# A helical minibinder against the loops of MICA

An aspartate sits in a loop of the Ig-like C1-type domain of human MHC class I polypeptide-related sequence A (MICA), a negative charge beside a patch of aromatic and aliphatic side chains. This was the site for a 66-residue minibinder.

Target sequence: PMVNVTRSEASEGNITVTCRASGFYPWNITLSWRQDGVSLSHDTQQWGDVLPDGNGTYQTWVATRICQGEEQRFTCYMEHSGNHSTHPVP

Starting binder: NHLSAAERRRLLRRRRRLQEFIAAALERIRENRKRGGEEAERKIAYAKRHITDFEEMIEEIERLLQ

Nothing was measured in a laboratory: every structure was predicted, and every effect was judged from the computed interface.

At the start, binder helix 1 formed salt bridges from R14 and R17 to that aspartate, target D49, and laid F21 against target L51 and P52. On binder helix 2, Y46, R49, H50, D53, F54 and M57 covered a surface that included target Y25, W27, P52, G56 and Y58. Each mutant was made from, and compared with, the best design up to that point, called the parent sequence.

## The aspartate loop and the aromatic patch

The first mutant combined R to H at position 14, R to K at position 28 and E to R at position 60. In the modelled complex it bound more favorably, and it became the parent sequence. Binder H14 gave up the salt bridge, instead resting against target D49 and V50 and hydrogen bonding to the V50 backbone. Binder R60 reached target W27, whose ring is a natural partner for arginine, while position 28 stayed out of contact. No single substitution could be credited.

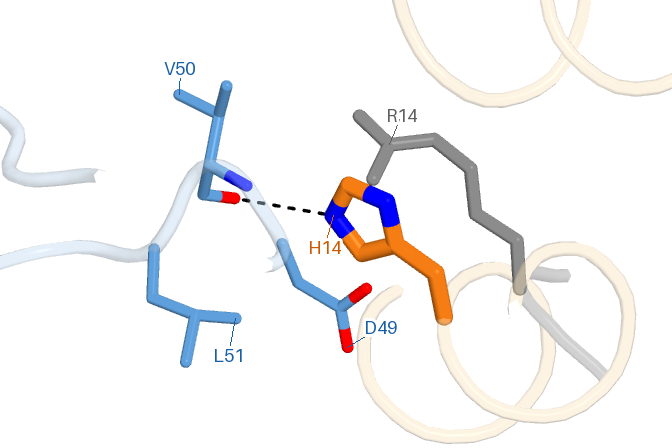
R to H at position 14 near target D49, V50 and L51, with the old side chain gray, the new one orange and target residues blue. These views use one predicted model apiece and draw its polar contacts as dashes; the text goes by what most predictions agree on, which may be fewer bonds.

Next came H to R at position 14, R to Q at position 17 and R to Q at position 49. Together they hurt predicted binding. Binder R14 kept the backbone hydrogen bond and Q49 gained one to target Y25, but Q17 lost the salt bridge to target D49, and binder D53 let go of target Y25. Those losses may have outweighed the gain.

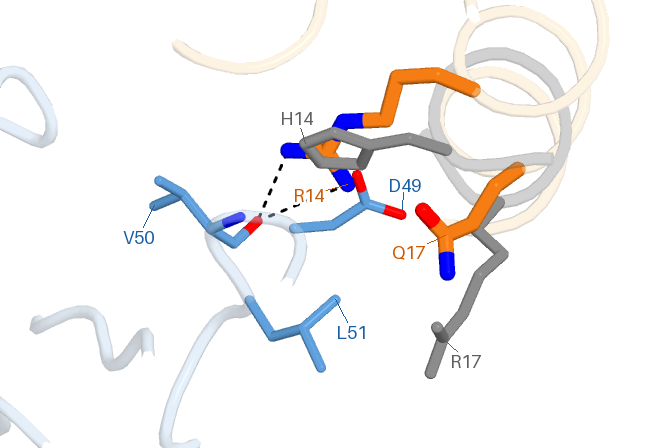
H to R at position 14 and R to Q at position 17, near target D49, V50 and L51.

The predicted effect on affinity of H to D at position 50 was beneficial, and the substitution was carried forward. The histidine had lain against target G56 and Y58 and hydrogen bonded to the latter, whereas the aspartate made no lasting contact. Lost contacts do not explain a gain, though a smaller side chain may have let helix 2 settle better.

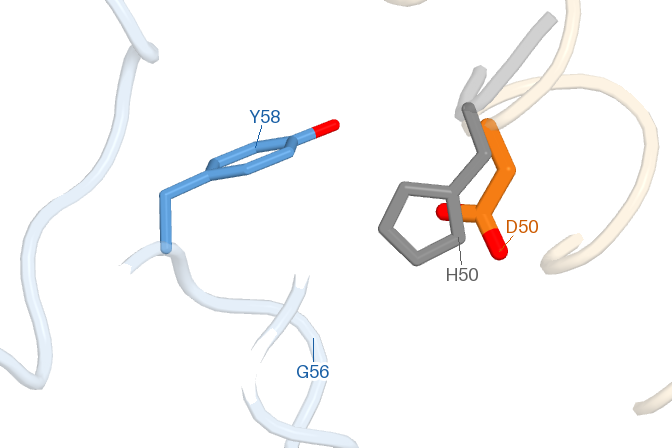
H to D at position 50, near target G56 and Y58.

Introduced into the parent sequence, R to Q at position 10, H to R at position 14 and R to T at position 49 produced a large loss in predicted binding. The old residues had supplied a salt bridge to target D49 and hydrogen bonds to the backbone of target V50 and G56. The mutant could not be placed reliably, so its contacts were unknown.

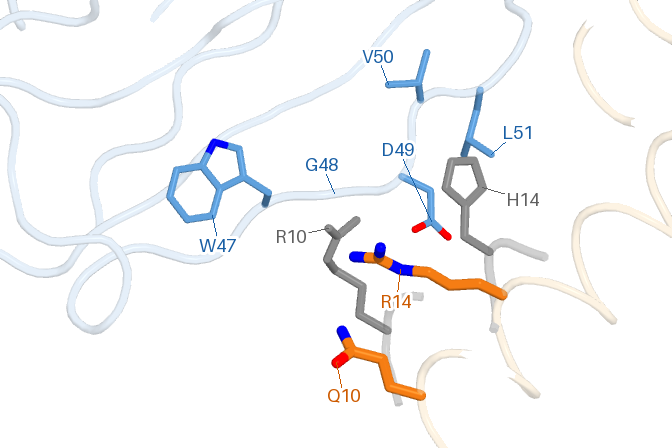
H to R at position 14 and R to Q at position 10, near target W47 through L51.

## The rim and the center of the interface

In simulations, the mutant with E to S at position 7 bound about as favorably as the parent sequence, which was retained. The glutamate's hydrogen bond and packing with target H42 disappeared, suggesting that this outlying contact contributed little.

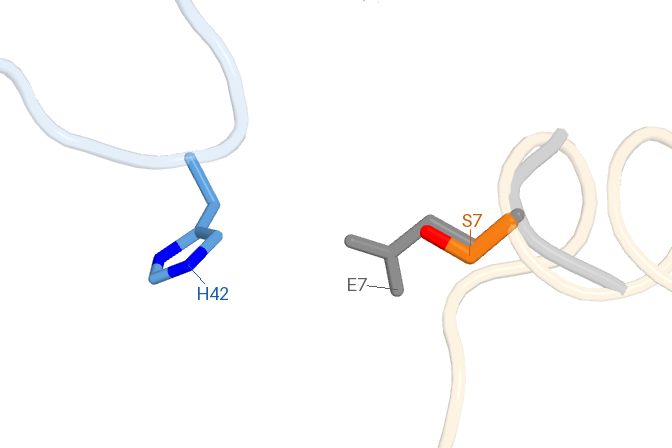
E to S at position 7, near target H42.

Another mutant carried F to K at position 21, A to P at position 25 and D to R at position 53. It hurt predicted binding badly, leaving no trustworthy arrangement of the complex. Each substitution was suspect: binder F21 had covered target L51 and P52, binder D53 had hydrogen bonded to target Y25 and Y58, and proline tends to break helices.

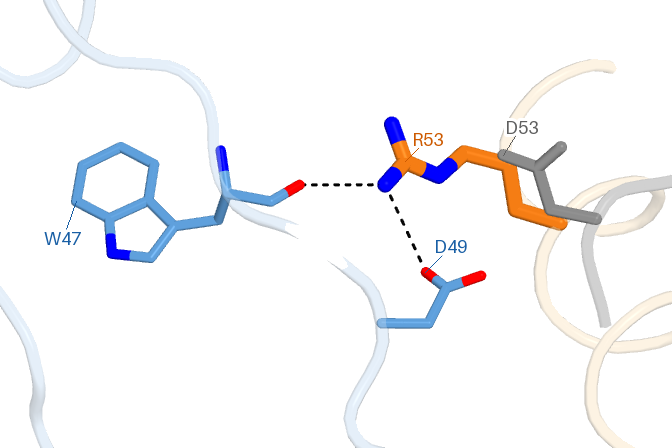
D to R at position 53, with the old binder laid onto the new pose and target W47 and D49 drawn.

The expected effect on affinity of M to W at position 57 was strongly detrimental. Methionine had fitted against target W27 and Y58, and with tryptophan the binder found no convincing position. A flexible chain can adapt to neighboring aromatic rings, where a rigid indole was perhaps too bulky.

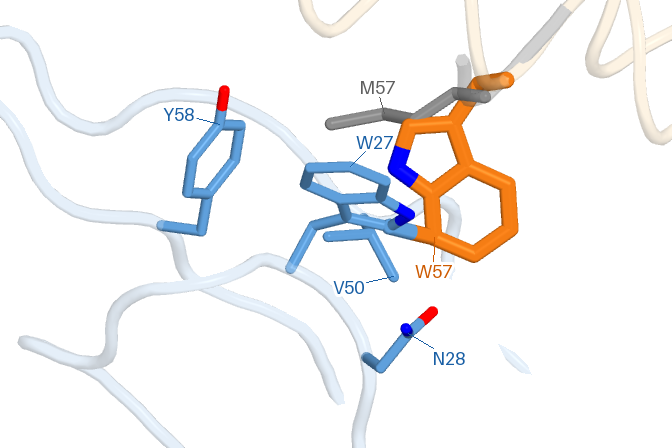
M to W at position 57, near target W27, N28, V50 and Y58.

Placed in the parent sequence, H to F at position 14 probably produced a loss in predicted binding. Phenylalanine touched target D49 and L51 but had no polar atom to bond with the target V50 backbone. The salt bridge from binder R17 and the contacts of binder E7 also vanished. A ring alone seemed insufficient here.

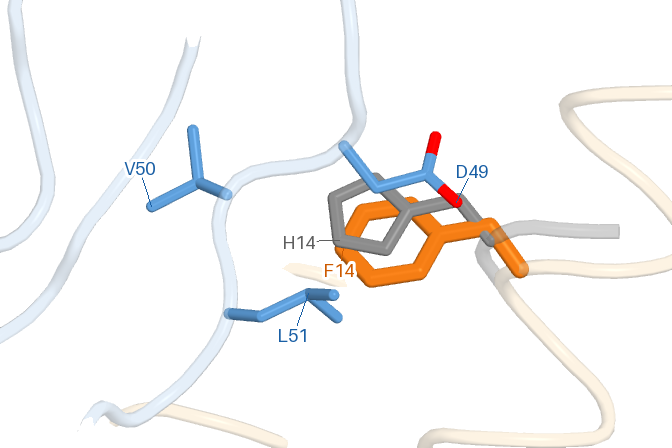
H to F at position 14, near target D49, V50 and L51.

## Along the two helices

Modelled with the target, the mutant with A to K at position 24, A to S at position 25 and K to E at position 43 bound more favorably, and it became the parent sequence. None of these positions held a stable target contact before or after. Elsewhere, binder M57 picked up target V50 and binder F21 left target L51. The contacts offered no clear explanation.

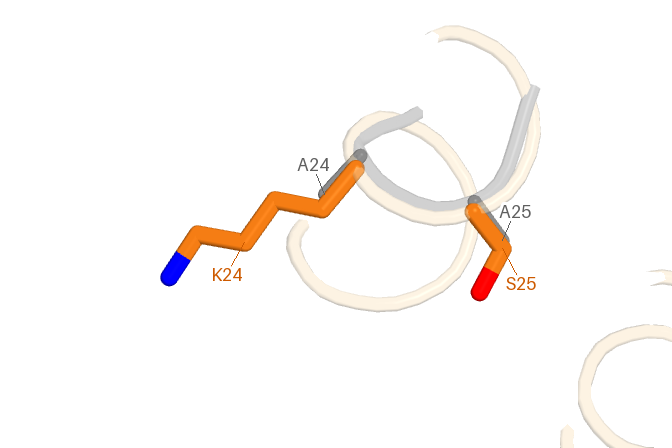
A to K at position 24 and A to S at position 25, with no target residue near enough to draw.

Then came E to Y at position 7, F to V at position 21 and E to V at position 56. They greatly hurt predicted binding, and the binder's placement became uncertain. Binder E7 had seemed dispensable, so the valines were likelier causes. Valine favors helices poorly, might not reach target P52 as binder F21 had, and could not replace the hydrogen bond from binder E56 to target W27.

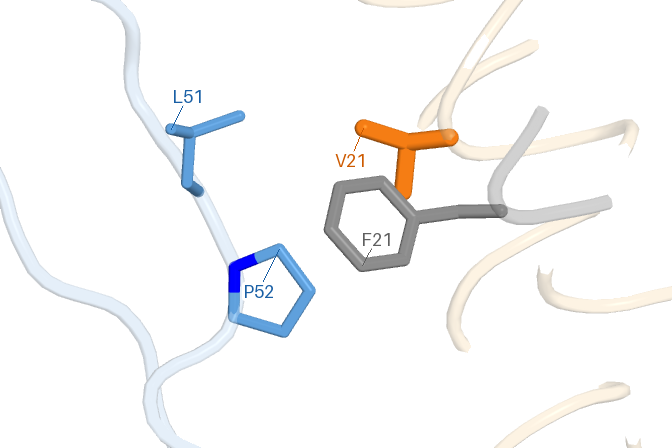
F to V at position 21, near target L51 and P52.

For D to G at position 50, essentially no effect on affinity was expected, and the parent sequence stood. Glycine only grazed target Y58, while binder E7 left target H42 and binder E56 stopped packing against target W27. Since glycine served about as well as aspartate, the earlier gain probably came from removing histidine rather than adding charge.

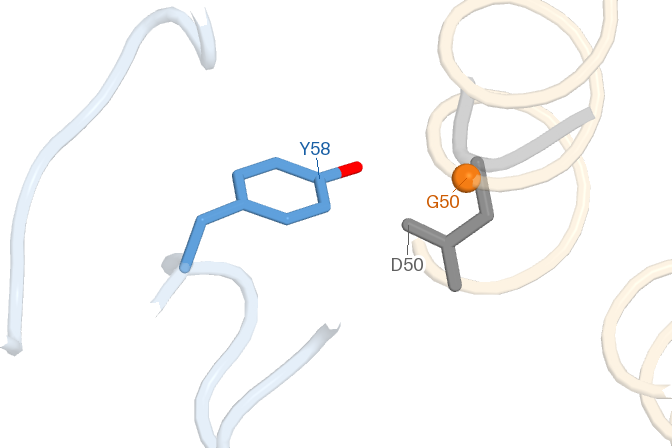
D to G at position 50, near target Y58.

Introduced together, R to Y at position 10, F to M at position 54 and E to W at position 56 produced a large loss in computed binding. Binder R10 had leaned on target W47, F54 on target P52 and Y58, and E56 on target W27. With both helices altered and no dependable model of the complex, the cause could not be isolated.

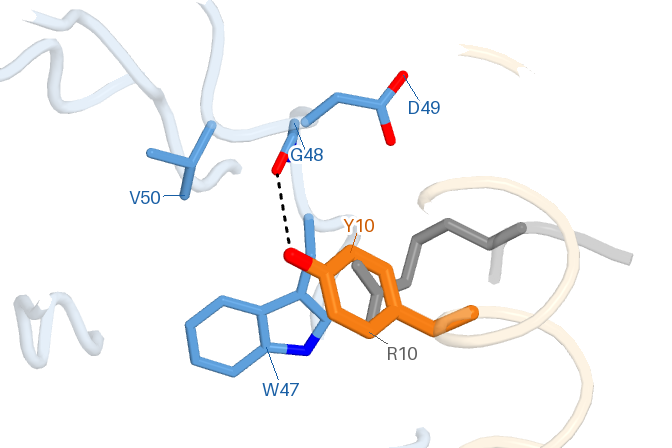
R to Y at position 10, near target W47, G48, D49 and V50.

In simulations, the mutant with L to Y at position 18 bound far less favorably than the parent sequence. Leucine had merely brushed target V50. Tyrosine hydrogen bonded to that residue's backbone, while binder H14 lost its own bond there and turned to target D49. Binder R10 also replaced E7 at target H42. The larger side chain apparently disturbed the seating of helix 1, despite the new hydrogen bonds.

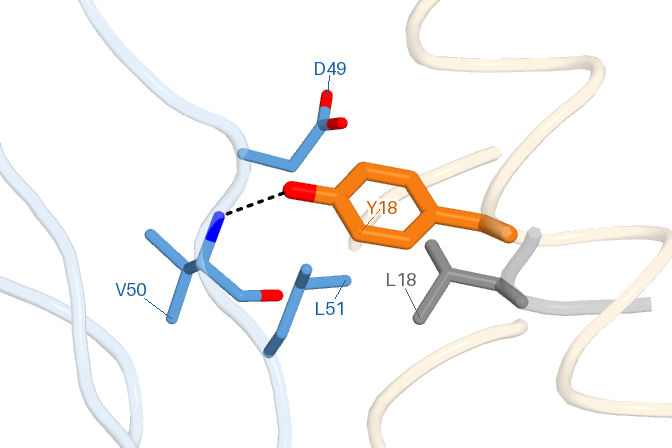
L to Y at position 18, near target D49, V50 and L51.

The next mutant joined R to W at position 10, D to L at position 53 and F to I at position 54. Predicted binding suffered severely, and no reliable pose emerged. Leucine could not reproduce the hydrogen bonds from binder D53 to target Y25 and Y58, a plausible cause, although the side chains facing target W47 and P52 had changed too.

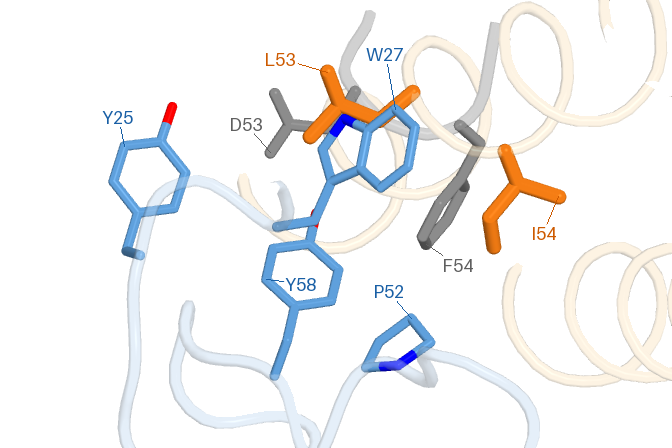
D to L at position 53 and F to I at position 54, near target Y25, W27, P52 and Y58.

## The target stretch from W47 to Y58

The predicted effect on affinity of R to T at position 10 was detrimental. Arginine had lain against target W47, whereas threonine only skimmed target D49. The short, branched side chain presumably lacked the reach to cover the tryptophan.

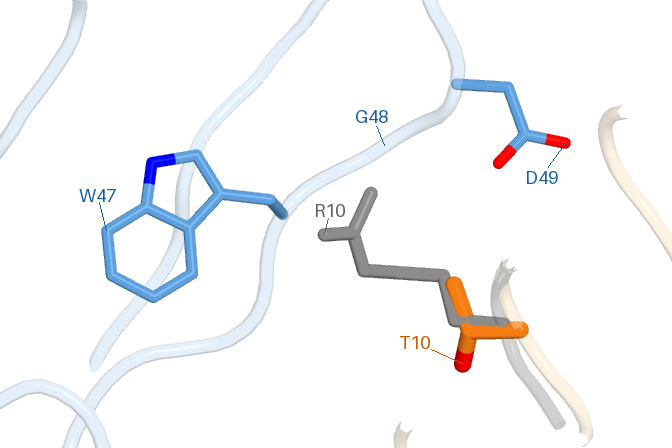
R to T at position 10, near target W47, G48 and D49.

In the parent sequence, H to K at position 14, R to I at position 49 and M to V at position 57 produced a steep loss in predicted binding. Binder H14 and R49 had hydrogen bonded to the target backbone, and M57 had nestled among target W27, V50 and Y58. The new complex was too uncertain to interpret, though isoleucine's side chain cannot hydrogen bond and valine has less reach than methionine.

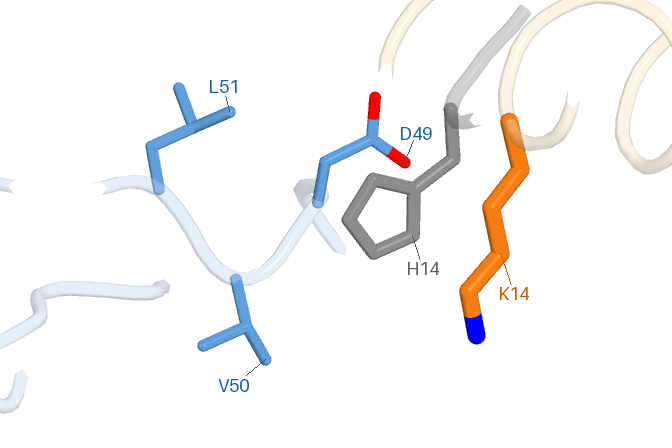
H to K at position 14, near target D49, V50 and L51.

In the modelled complex, the mutant with H to R at position 14, K to R at position 28 and D to H at position 50 bound far less favorably. Binder R14 recovered its salt bridge to target D49 but lacked the bond to the target V50 backbone. Binder H50 again touched target P52, G56, T57 and Y58, and binder Y46 returned to target N55 and G56. Restoring these starting contacts seemed to bring back a less favorable fit.

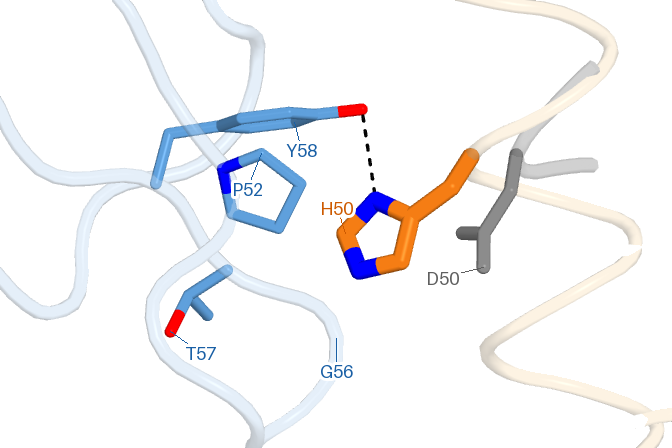
D to H at position 50, near target P52, G56, T57 and Y58.

Another combination was H to R at position 14, R to E at position 42 and F to L at position 54. It sharply hurt predicted binding. Binder R14 paired with target D49 while binder R17 lost that salt bridge, so the arginines may have competed. Binder L54 kept target P52 but no longer reached target Y58, and binder position 42 remained out of contact.

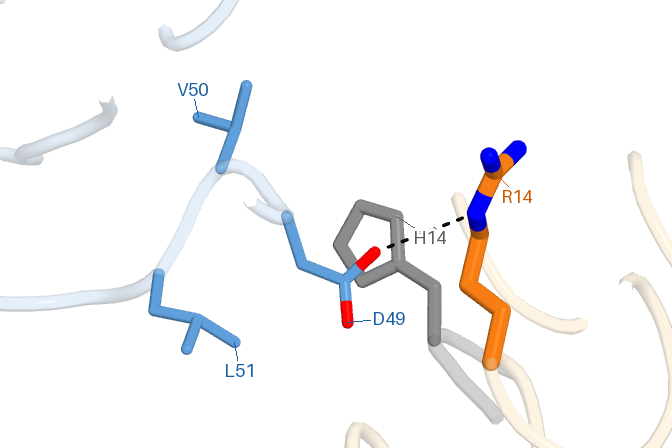
H to R at position 14, near target D49, V50 and L51.

The expected effect on affinity of H to R at position 14, K to S at position 24 and R to E at position 60 was strongly detrimental. Binder R14 again traded the backbone hydrogen bond for a salt bridge, E60 lost touch with target W27, and position 24 still made no steady contact. Either of the lost interactions could have mattered.

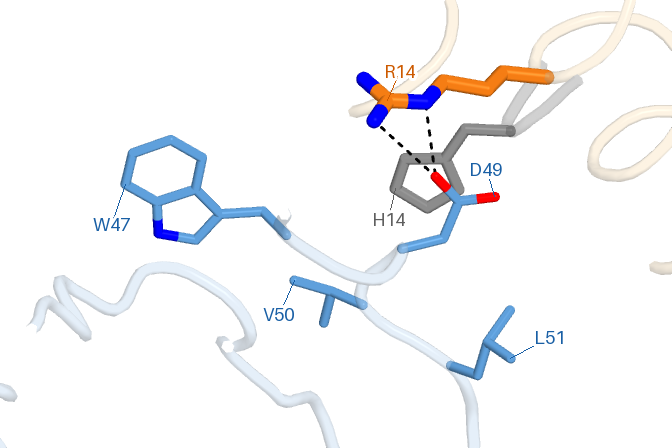
H to R at position 14, near target W47, D49, V50 and L51.

## The whole interface

The best design was the ninth mutant, carrying H14, K24, S25, K28, E43, D50 and R60 in place of the starting residues. It was predicted to bind far better than the starting design, with moderate confidence in its interface.

Final binder: NHLSAAERRRLLRHRRRLQEFIAKSLEKIRENRKRGGEEAEREIAYAKRDITDFEEMIERIERLLQ

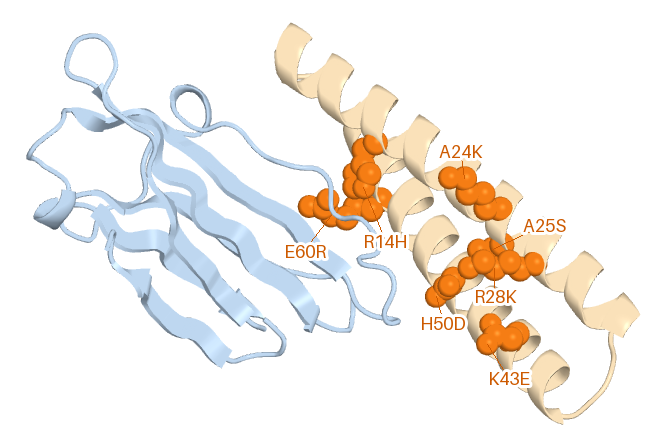
The final complex, with the target pale blue, the binder pale orange and side chains that differ from the start shown as orange spheres.

On binder helix 1, the predictions favored arginines at positions 13 and 17 paired with target D49, a long arginine at position 10 against target W47, and phenylalanine at position 21 over target P52. Histidine was preferred at position 14, where it combined packing with a hydrogen bond to the target V50 backbone, although arginine and lysine were compared with it only alongside other substitutions.

On binder helix 2, they favored D53 bonding to target Y25 and Y58, aromatic F54 across target P52 and Y58, and flexible M57 among target W27, V50 and Y58. Binder R49 met target Y25 and G56, while binder E56 and R60 lay against target W27. Of these binder residues, only M57 was tested alone.

Binder position 7 tolerated serine, and position 50 did best with a small residue making little contact. The predictions argued against histidine at position 50, large rings at positions 18 and 57, and a short side chain at position 10, even where a substitution added contacts with the target.